# Designing a minibinder for DNA polymerase III subunit chi

How does a small protein grip a surface where aromatic rings and prolines lie among charged and polar groups? Covering the rings can pay, but any polar group that loses its water needs a new partner. This is the problem posed by our site on DNA polymerase III subunit chi from Aquabacterium sp.

Target sequence, possibly a single domain: MNVIFHFNVPDKLGYALRLARKVHAGGHRAMIVGADADLDKLNRWLWEQDPNDFVPHVRVPRSGAVAPRLLPTPLWLGEAPAEAGCGLLLNLGDDMPTPLDRVARVNELVSTDPEDRSRARARWRRYEELGWSIQRHEVPS

Starting minibinder, 84 residues: MKKLKLKWLIVRVEITDKDGNKEVRLILYPILAPDKKDAREVAKELEKEFLKNLERAVKRAKEKTGESKTVKVRVYLEGDEKKQ

Here is the predicted structure of the unmutated complex.
């Protein structure tokens, strides 16, 4: 179980999309976890960007059920982790994503905002309590 | 006991700019379906969704930058290139 904290992210949503594309290009499936409003923006941006950069994606409904035909979709957007076999999460939210029992990797995104950094330190302590391996990545300016 | 199988859809996106230049992109889109008939039905539904969203995206790009483009979308099951 492995978490990477990406610090000094100037634009969390743009960064999450770039990271999701990188994960998809590597042949892996991922889920972006965040607030509904942010997921609405990401969904719109996924359609508005260059078709060469398009990643097939599904928005997980609040019911938590995704149509069976869409289960192999490489990118999931949801307010909480889903039982879709997405072993990699990208967290945009303020809280540690739960449940984590089927998750191998989490990418925690931290902006330059002092309050966001404070909330991230709280999440860091939670991962320590769970015994996860924790890595730090400072995003270049 | 309906077994779902991984099927690959091809999404062909053709973008034409204001000068008439065309760019074609192919997107591999995975789905689960029990057979080819159901996969072709999903392809038809996905084609409508892609066209709707990409036309909306092109419209917003025009409003934002003034760039004018048109979009054509075809979605078909891998191997059906001549049937579509």
């Amino acid at each position: 179980m492995n978490v990477i904290f990406h610090f000094n992210v100037p634009d969390k949503l743009g960064y999450a999309l770039r990271l999701a594309r990188k994960v998809h290009a590597g042949g892996h499936r991922a889920m972006i976890v965040g607030a509904d409003a942010d997921l609405d923006k990401l969904n719109r941006w996924l359609w508005e960007q260059d078709p060469n950069d398009f990643v097939p994606h599904v928005r997980v409904p609040r019911s938590g059920a995704v149509a069976p035909r869409l289960l192999p979709t490489p990118l999931w957007l949801g307010e909480a982790p889903a039982e879709a076999g997405c072993g990699l999460l990208l967290n945009l939210g303020d809280d540690m994503p739960t449940p984590l029992d089927r998750v191998a990797r989490v990418n925690e995104l931290v902006s330059t905002d002092p309050e966001d950094r404070s909330r991230a330190r709280a999440r860091w302590r939670r991962y320590e309590e769970l015994g996860w391996s924790i890595q730090r990545h400072e995003v270049p300016s | 006991m309906k077994k779902l199988k991984l099927k690959w859809l091809i999404v062909r996106v053709e973008i034409t700019d204001k000068d008439g230049n065309k760019e074609v992109r192919l997107i591999l889109y995975p789905i689960l379906a029990p057979d080819k008939k159901d996969a072709r039905e999903v392809a038809k539904e996905l084609e409508k969704e892609f066209l709707k969203n990409l036309e909306r995206a092109v419209k917003r790009a025009k409003e934002k930058t003034g760039e004018s483009k048109t979009v054509k979308v075809r979605v078909y099951l891998e191997g059906d290139e001549k049937k579509q």

All structures and binding outcomes here are computed, and none is measured.

The binder's second strand runs from target Pro51 and Asn52, past Phe54 and Pro56, to Arg69 and Pro72. Its first helix lies against target Trp47 and Glu48. We compare each mutant with the incumbent, the best design so far, from which it is made. Changes always refer to the binder.

## Around target Trp47 and Arg69

Q: Would Leu28Pro + Asn53His be expected to bind less well than the starting design?

A: No, better binding is predicted. On the helix, His53 rests against target Trp47 as asparagine did, and its ring may make a better partner for the indole. On the second strand, Pro28 only grazes target Pro56, like the leucine before it, while neighbouring binder Tyr29 gains contact with target Phe54. Either change could be responsible, and both are carried forward.

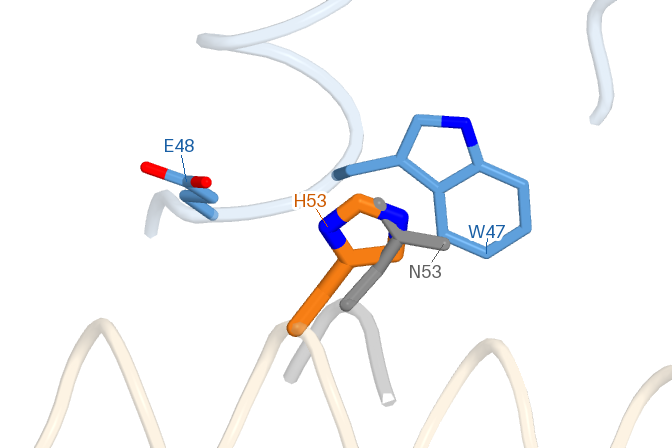
Asn53His beside target Trp47 and Glu48, with the old side chain gray, the new one orange and target residues blue. These views use one predicted model apiece and draw its polar contacts as dashes; the discussion ignores those that don't recur across predictions.

Q: How is the thermodynamic favourability of binding affected by Leu32Gln + Val42Thr?

A: It is predicted to go down, so the incumbent stays. Binder Leu32 makes a backbone hydrogen bond with target Arg69 and nestles against Arg69, Leu71 and Pro72. Glutamine keeps all of this, and Thr42 on the helix still meets target Arg69, but both put polar groups where there was hydrocarbon, which may carry a desolvation cost. Elsewhere, binder Val13 leaves target Pro51, and binder Glu49 leaves target Trp47.

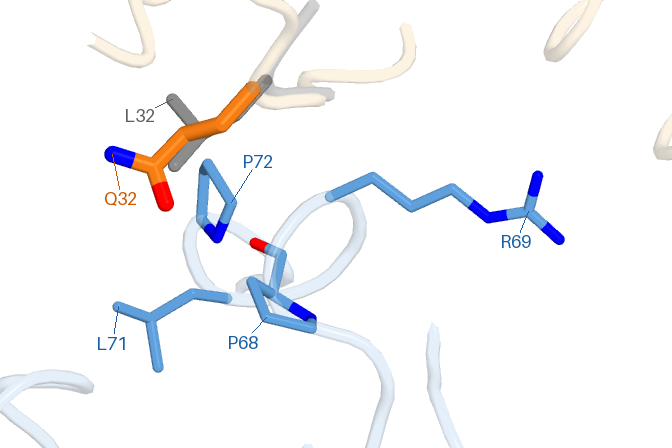
Leu32Gln with target Pro68, Arg69, Leu71 and Pro72.

## The target loop from Asp50 to Asn52

Q: Is Arg25His + Glu49Thr likely to strengthen binding?

A: No, the prediction is neutral, and neither change is kept. On the second strand, Arg25 lay against target Asn52; histidine hydrogen-bonds to that residue and touches target Pro51. Binder Glu23 loses its own bond to Asn52, so gain and loss may cancel. On the helix, Thr49 meets target Trp47 as glutamate did.

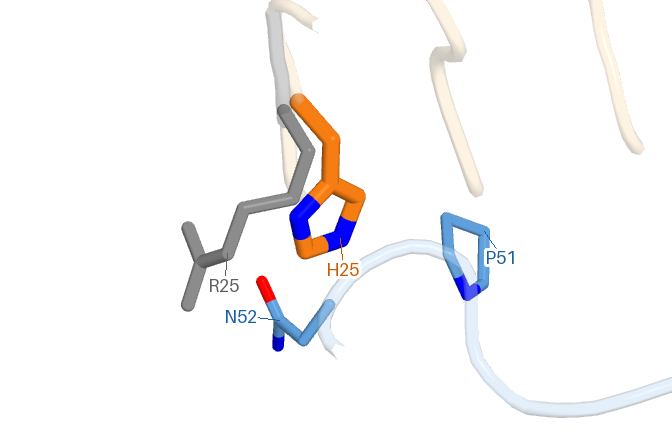
Arg25His with target Pro51 and Asn52.

Q: How would Glu23Asn + Arg25Ala change the binder's engagement with the target?

A: It strengthens the modelled engagement, and this mutant becomes the incumbent. Binder Glu23 hydrogen-bonded to target Asn52, whereas asparagine bonds to both Asp50 and Asn52. An amide can donate to a carboxylate, which a charged glutamate would repel. Binder Ala25 fits against target Pro51 as well as Asn52, suggesting that a short side chain lets the loop settle closer. Binder Leu54 also reaches target Trp47, while the contacts of binder Tyr29 with target Phe54 and binder Glu49 with Trp47 lapse. We cannot divide the credit between the changes.

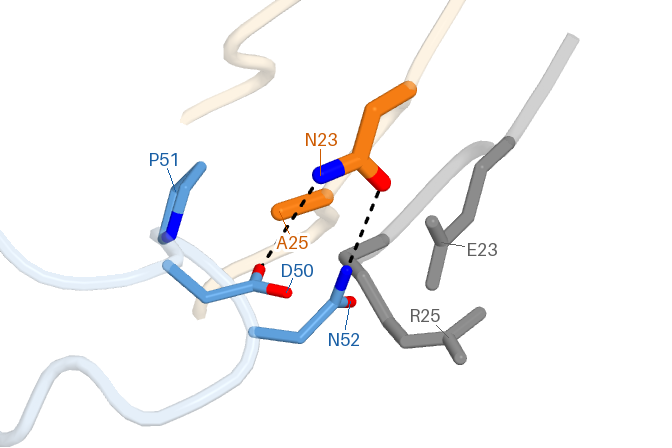
Glu23Asn + Arg25Ala with target Asp50, Pro51 and Asn52.

## Along the binder's helix

Q: Would weaker binding be expected from Lys62Leu + Glu63Lys?

A: No, comparable binding is predicted, and the incumbent stands. Neither helix position holds a lasting target contact before or after. Binder Val13 and Ile15 gain contact with target Asn52, while binder Ala25 leaves target Pro51 and binder Asn23 loses its hydrogen bonds. Those bonds therefore appear replaceable.

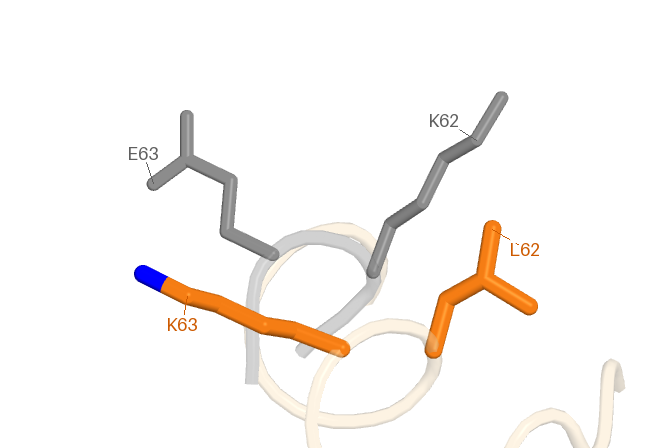
Lys62Leu + Glu63Lys, with no target residue near enough to draw.

Q: What does Phe50Val + Ala57Tyr do to the favourability of binding?

A: It goes down in the prediction, and the mutant is dropped. Binder Phe50 spans target Trp47 and Phe54, but valine reaches only Trp47. Binder Tyr57 keeps alanine's contact with target Glu48 and adds Gln49, and binder Arg56 gains a salt bridge to Glu48. These additions may be too little to repay the lost aromatic packing, although binder Asn23 also loses its hydrogen bonds and binder Leu54 leaves Trp47.

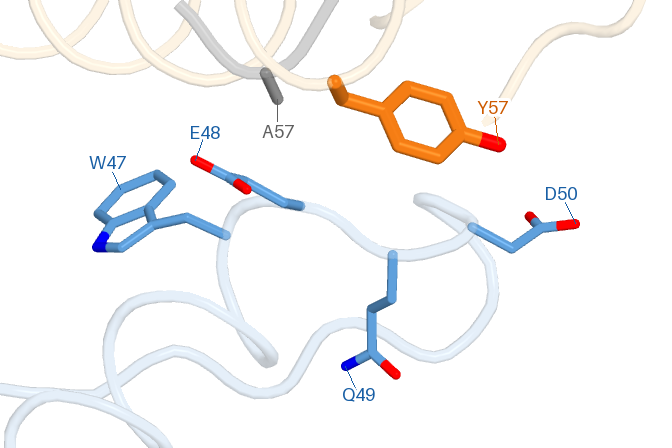
Ala57Tyr with target Trp47, Glu48, Gln49 and Asp50.

## The strand beside target Arg69 and Pro72

Q: Is Leu32Ile + His53Tyr likely to strengthen binding?

A: No, it is predicted to weaken binding greatly, and the incumbent remains. Binder Ile32 retains the backbone bond to target Arg69 but trades contact with target Leu71 for Pro68. Branching nearer the backbone may fit this spot poorly, even in a hydrophobic residue. Binder Tyr53 still lies on target Trp47, yet binder Phe50 loses target Phe54, so the larger ring could also be disturbing the aromatic cluster.

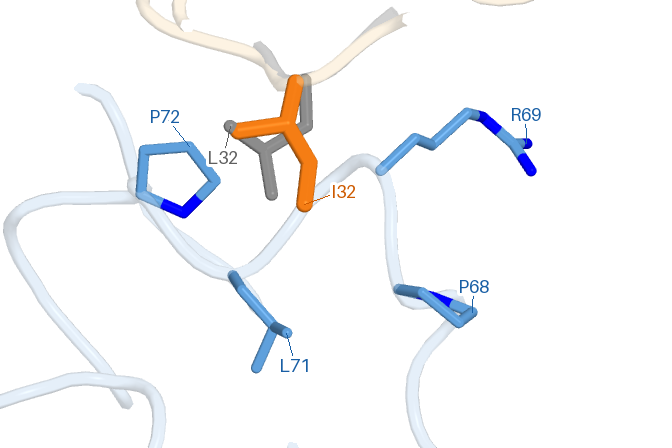
Leu32Ile with target Pro68, Arg69, Leu71 and Pro72.

Q: How would Ile31Gln + Leu32Asp alter engagement?

A: Computed engagement is far weaker, and both changes are discarded. In the incumbent, Ile31 only brushes target Arg69 and Pro72, while Leu32 sits against Arg69, Leu71 and Pro72. The mutant has no reliable bound arrangement, so we cannot read its contacts. Aspartate might seem a natural partner for arginine, but it plausibly puts a charge where nonpolar packing is needed.

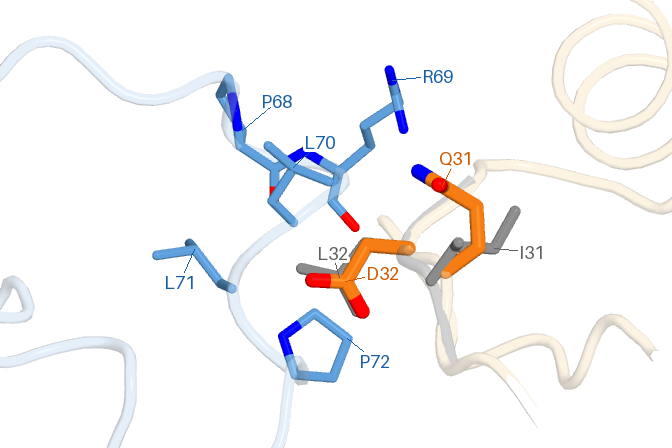
Ile31Gln + Leu32Asp laid onto the incumbent's pose, with target Pro68, Arg69, Leu70, Leu71 and Pro72.

Q: Would Ile31Arg + Glu45Lys be expected to bind less well than the incumbent?

A: Yes, much weaker binding is predicted, and the incumbent holds. Binder Ile31 on the strand and Glu45 on the helix both lie at the fringe of target Arg69. Making both positive could repel that arginine and removes a possible salt bridge. This remains an inference, since the mutant cannot be placed with confidence.

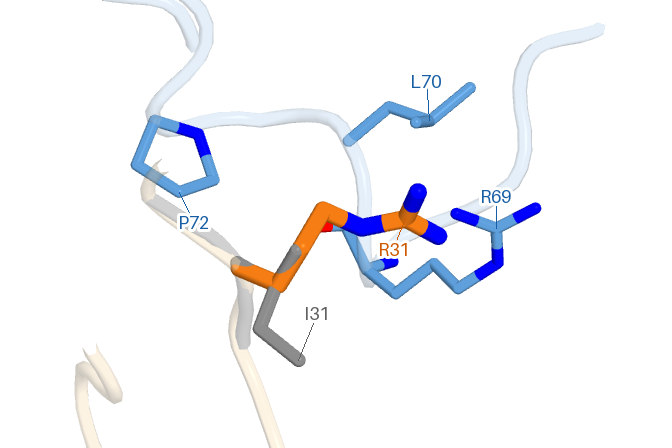
Ile31Arg laid onto the incumbent's pose, with target Arg69, Leu70 and Pro72.

Q: How does the favourability of binding respond to Pro30Ile + Glu45Tyr?

A: It is predicted to fall steeply, so neither change survives. Binder Pro30 sits among target Pro56, Pro72 and Pro74. Isoleucine gives up that compact ring and its restraint on the backbone, while tyrosine removes the negative charge near target Arg69. Either could matter, and no dependable pose emerges to help us choose.

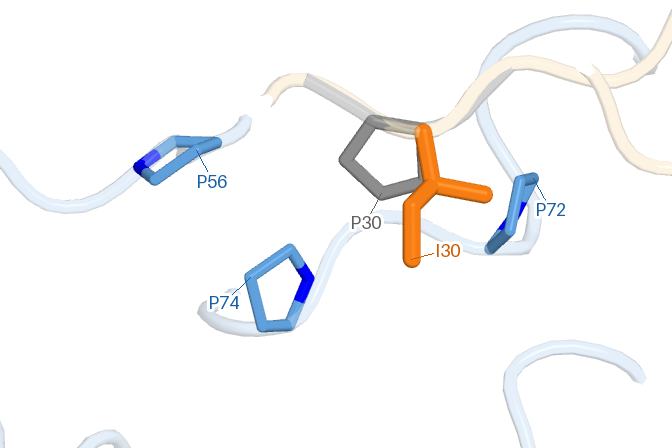
Pro30Ile laid onto the incumbent's pose, with target Pro56, Pro72 and Pro74.

## The binder's sheet and helix, across the site

Q: Is Lys5Glu + Val11Ala likely to strengthen binding?

A: Yes, stronger binding is predicted, and both changes enter the incumbent. Neither first-strand position has a persistent target contact, before or after, so direct contacts do not explain the gain. Binder Ile27 shifts from target Pro56 to Pro51, and binder Tyr29 regains target Phe54. At target Trp47, binder Glu49 returns as Leu54 recedes. The sheet may be settling differently.

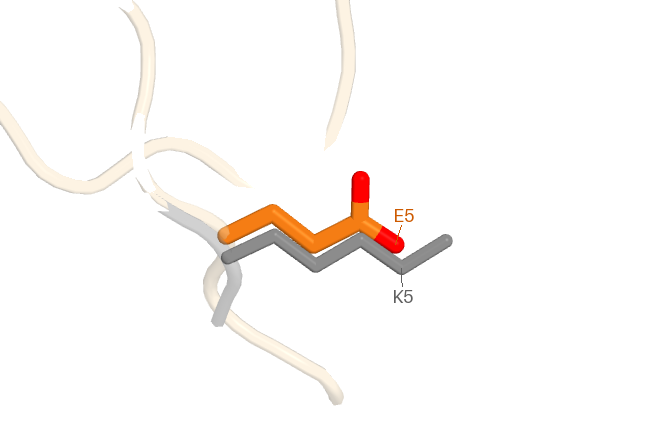
Lys5Glu, with no target residue near enough to draw.

Q: How would Val42Ala + Glu78Lys change engagement?

A: Predicted engagement is about the same, and the incumbent is retained. Alanine on the helix still touches target Arg69, which binder Ile31 now contacts too, so valine's extra bulk seems dispensable. Binder position 78, in a loop, makes no regular target contact with either charge.

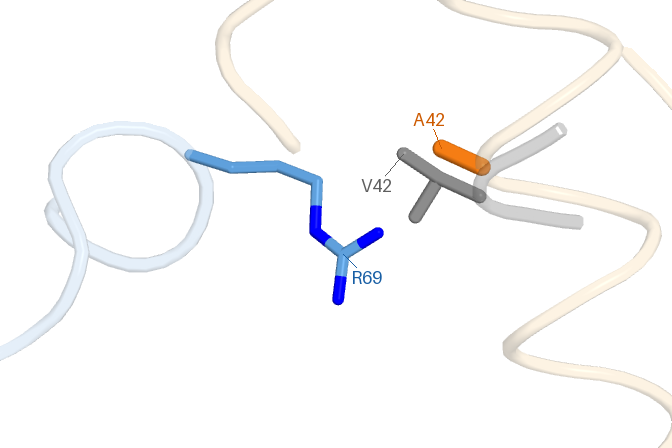
Val42Ala with target Arg69.

Q: Is Val24Ile + Lys52Phe predicted to bind less well?

A: No, similar binding is expected, and we keep the incumbent. Valine and isoleucine on the second strand both just skim target Asn52. On the helix, neither lysine nor phenylalanine engages the target steadily, so the added hydrophobic surface apparently finds nothing there to cover.

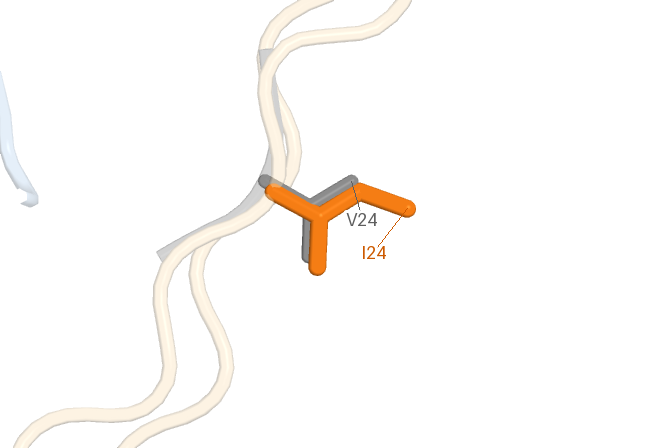
Val24Ile, with no target residue near enough to draw.

Q: How is the favourability of binding affected by Leu6Phe + Glu49Ala?

A: As computed, it is essentially unaffected, and the changes are not adopted. Phenylalanine on the first strand meets target Pro72 as leucine did. Alanine at binder position 49 touches target Trp47, as do glutamate and threonine, suggesting that this contact needs only the atoms nearest the backbone.

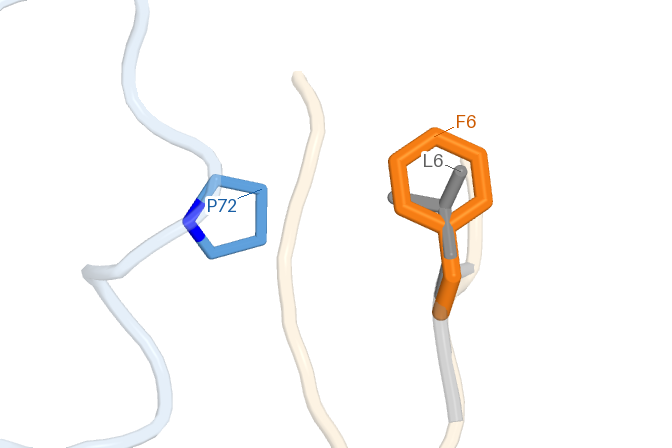
Leu6Phe with target Pro72.

Q: Is Ala25Gly + Leu54Ile likely to strengthen binding?

A: No, weaker binding is predicted, so the incumbent stays. Binder Ala25 fits against target Pro51 and Asn52, which glycine scarcely reaches. Losing the methyl group may cost both packing and strand rigidity. Binder position 54 is marginal to target Trp47 either way, though isoleucine could suit the helix less well.

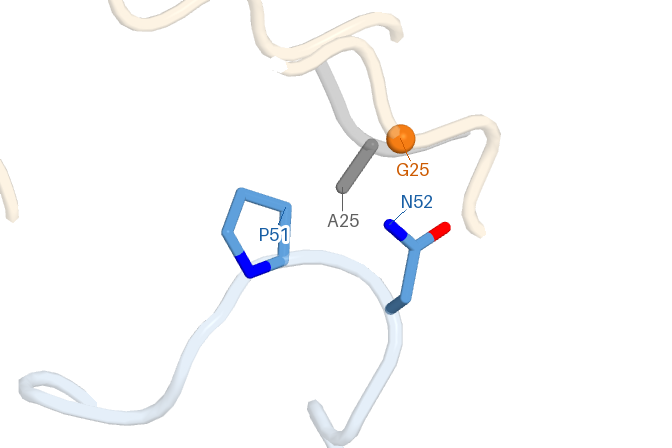
Ala25Gly with target Pro51 and Asn52.

Q: What would Asp38Glu + Arg74Lys do to engagement?

A: It leaves modelled engagement about level, and the incumbent is unchanged. These changes, on the helix and third strand respectively, conserve charge at positions with no sustained target contact in either design.

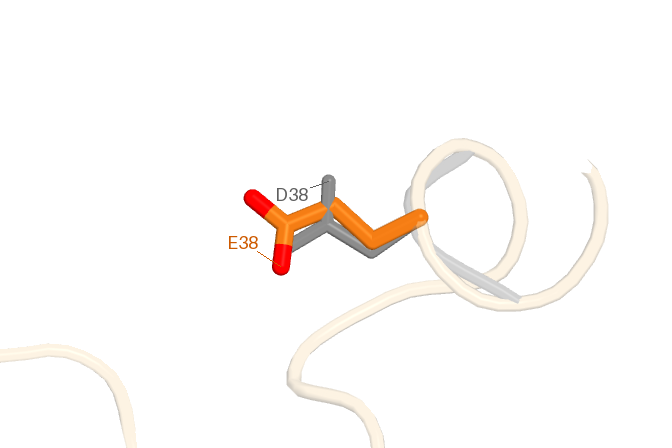
Asp38Glu, with no target residue near enough to draw.

Q: Would Ala25Asp + Phe50Leu be expected to bind less well than the incumbent?

A: Yes, far weaker binding is predicted, and the mutant is set aside. Binder Asp25 keeps target Asn52 but loses Pro51, and brings negative charge toward the loop bearing target Asp50. Binder Asn23 loses its bond to Asp50, and binder Ile27 leaves Pro51. Leucine at binder position 50, like valine earlier, touches target Trp47 but misses Phe54. Both patches may contribute to the loss.

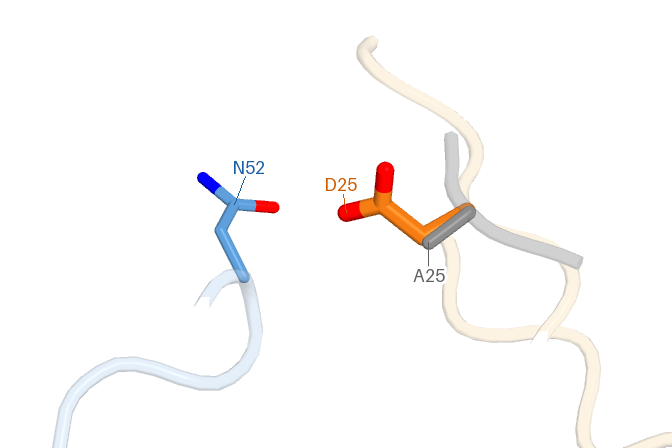
Ala25Asp with target Asn52, the incumbent laid onto the mutant's pose.

## The whole interface

The best design carries Lys5Glu + Val11Ala + Glu23Asn + Arg25Ala + Leu28Pro + Asn53His. It is predicted to bind far better than the start, with a confidently modelled interface.

Its sequence: MKKLELKWLIARVEITDKDGNKNVALIPYPILAPDKKDAREVAKELEKEFLKHLERAVKRAKEKTGESKTVKVRVYLEGDEKKQ

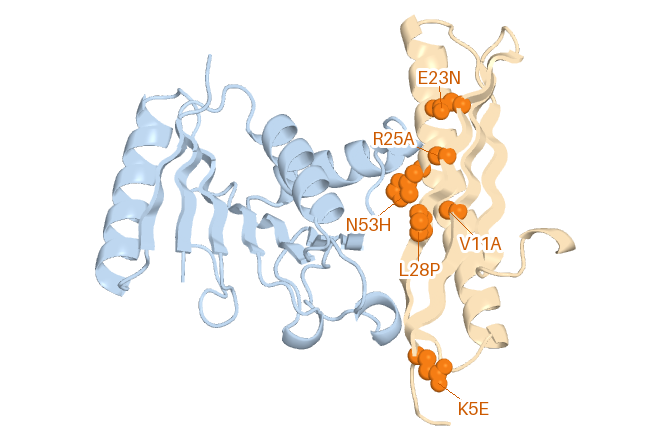
The final complex, with the target pale blue, the binder pale orange and side chains that differ from the start as orange spheres.

What does this target want? Because the changes come in pairs, our reading of each position is an inference. The predictions favour phenylalanine at binder position 50, spanning target Trp47 and Phe54, with binder His53 alongside. Against the target loop from Asp50 to Asn52, they favour a neutral amide at binder position 23 and alanine at 25. Near target Pro72, they favour binder Pro30 and Leu32, with the backbone bond to target Arg69 and an acidic binder residue at 45 close by.

Binder positions 6 and 49 appear tolerant, and 42 accepts alanine. The predictions disfavour designs with polar or beta-branched residues at 32, positive charges flanking target Arg69, isoleucine at 30, smaller aliphatic residues at 50, or glycine or aspartate at 25.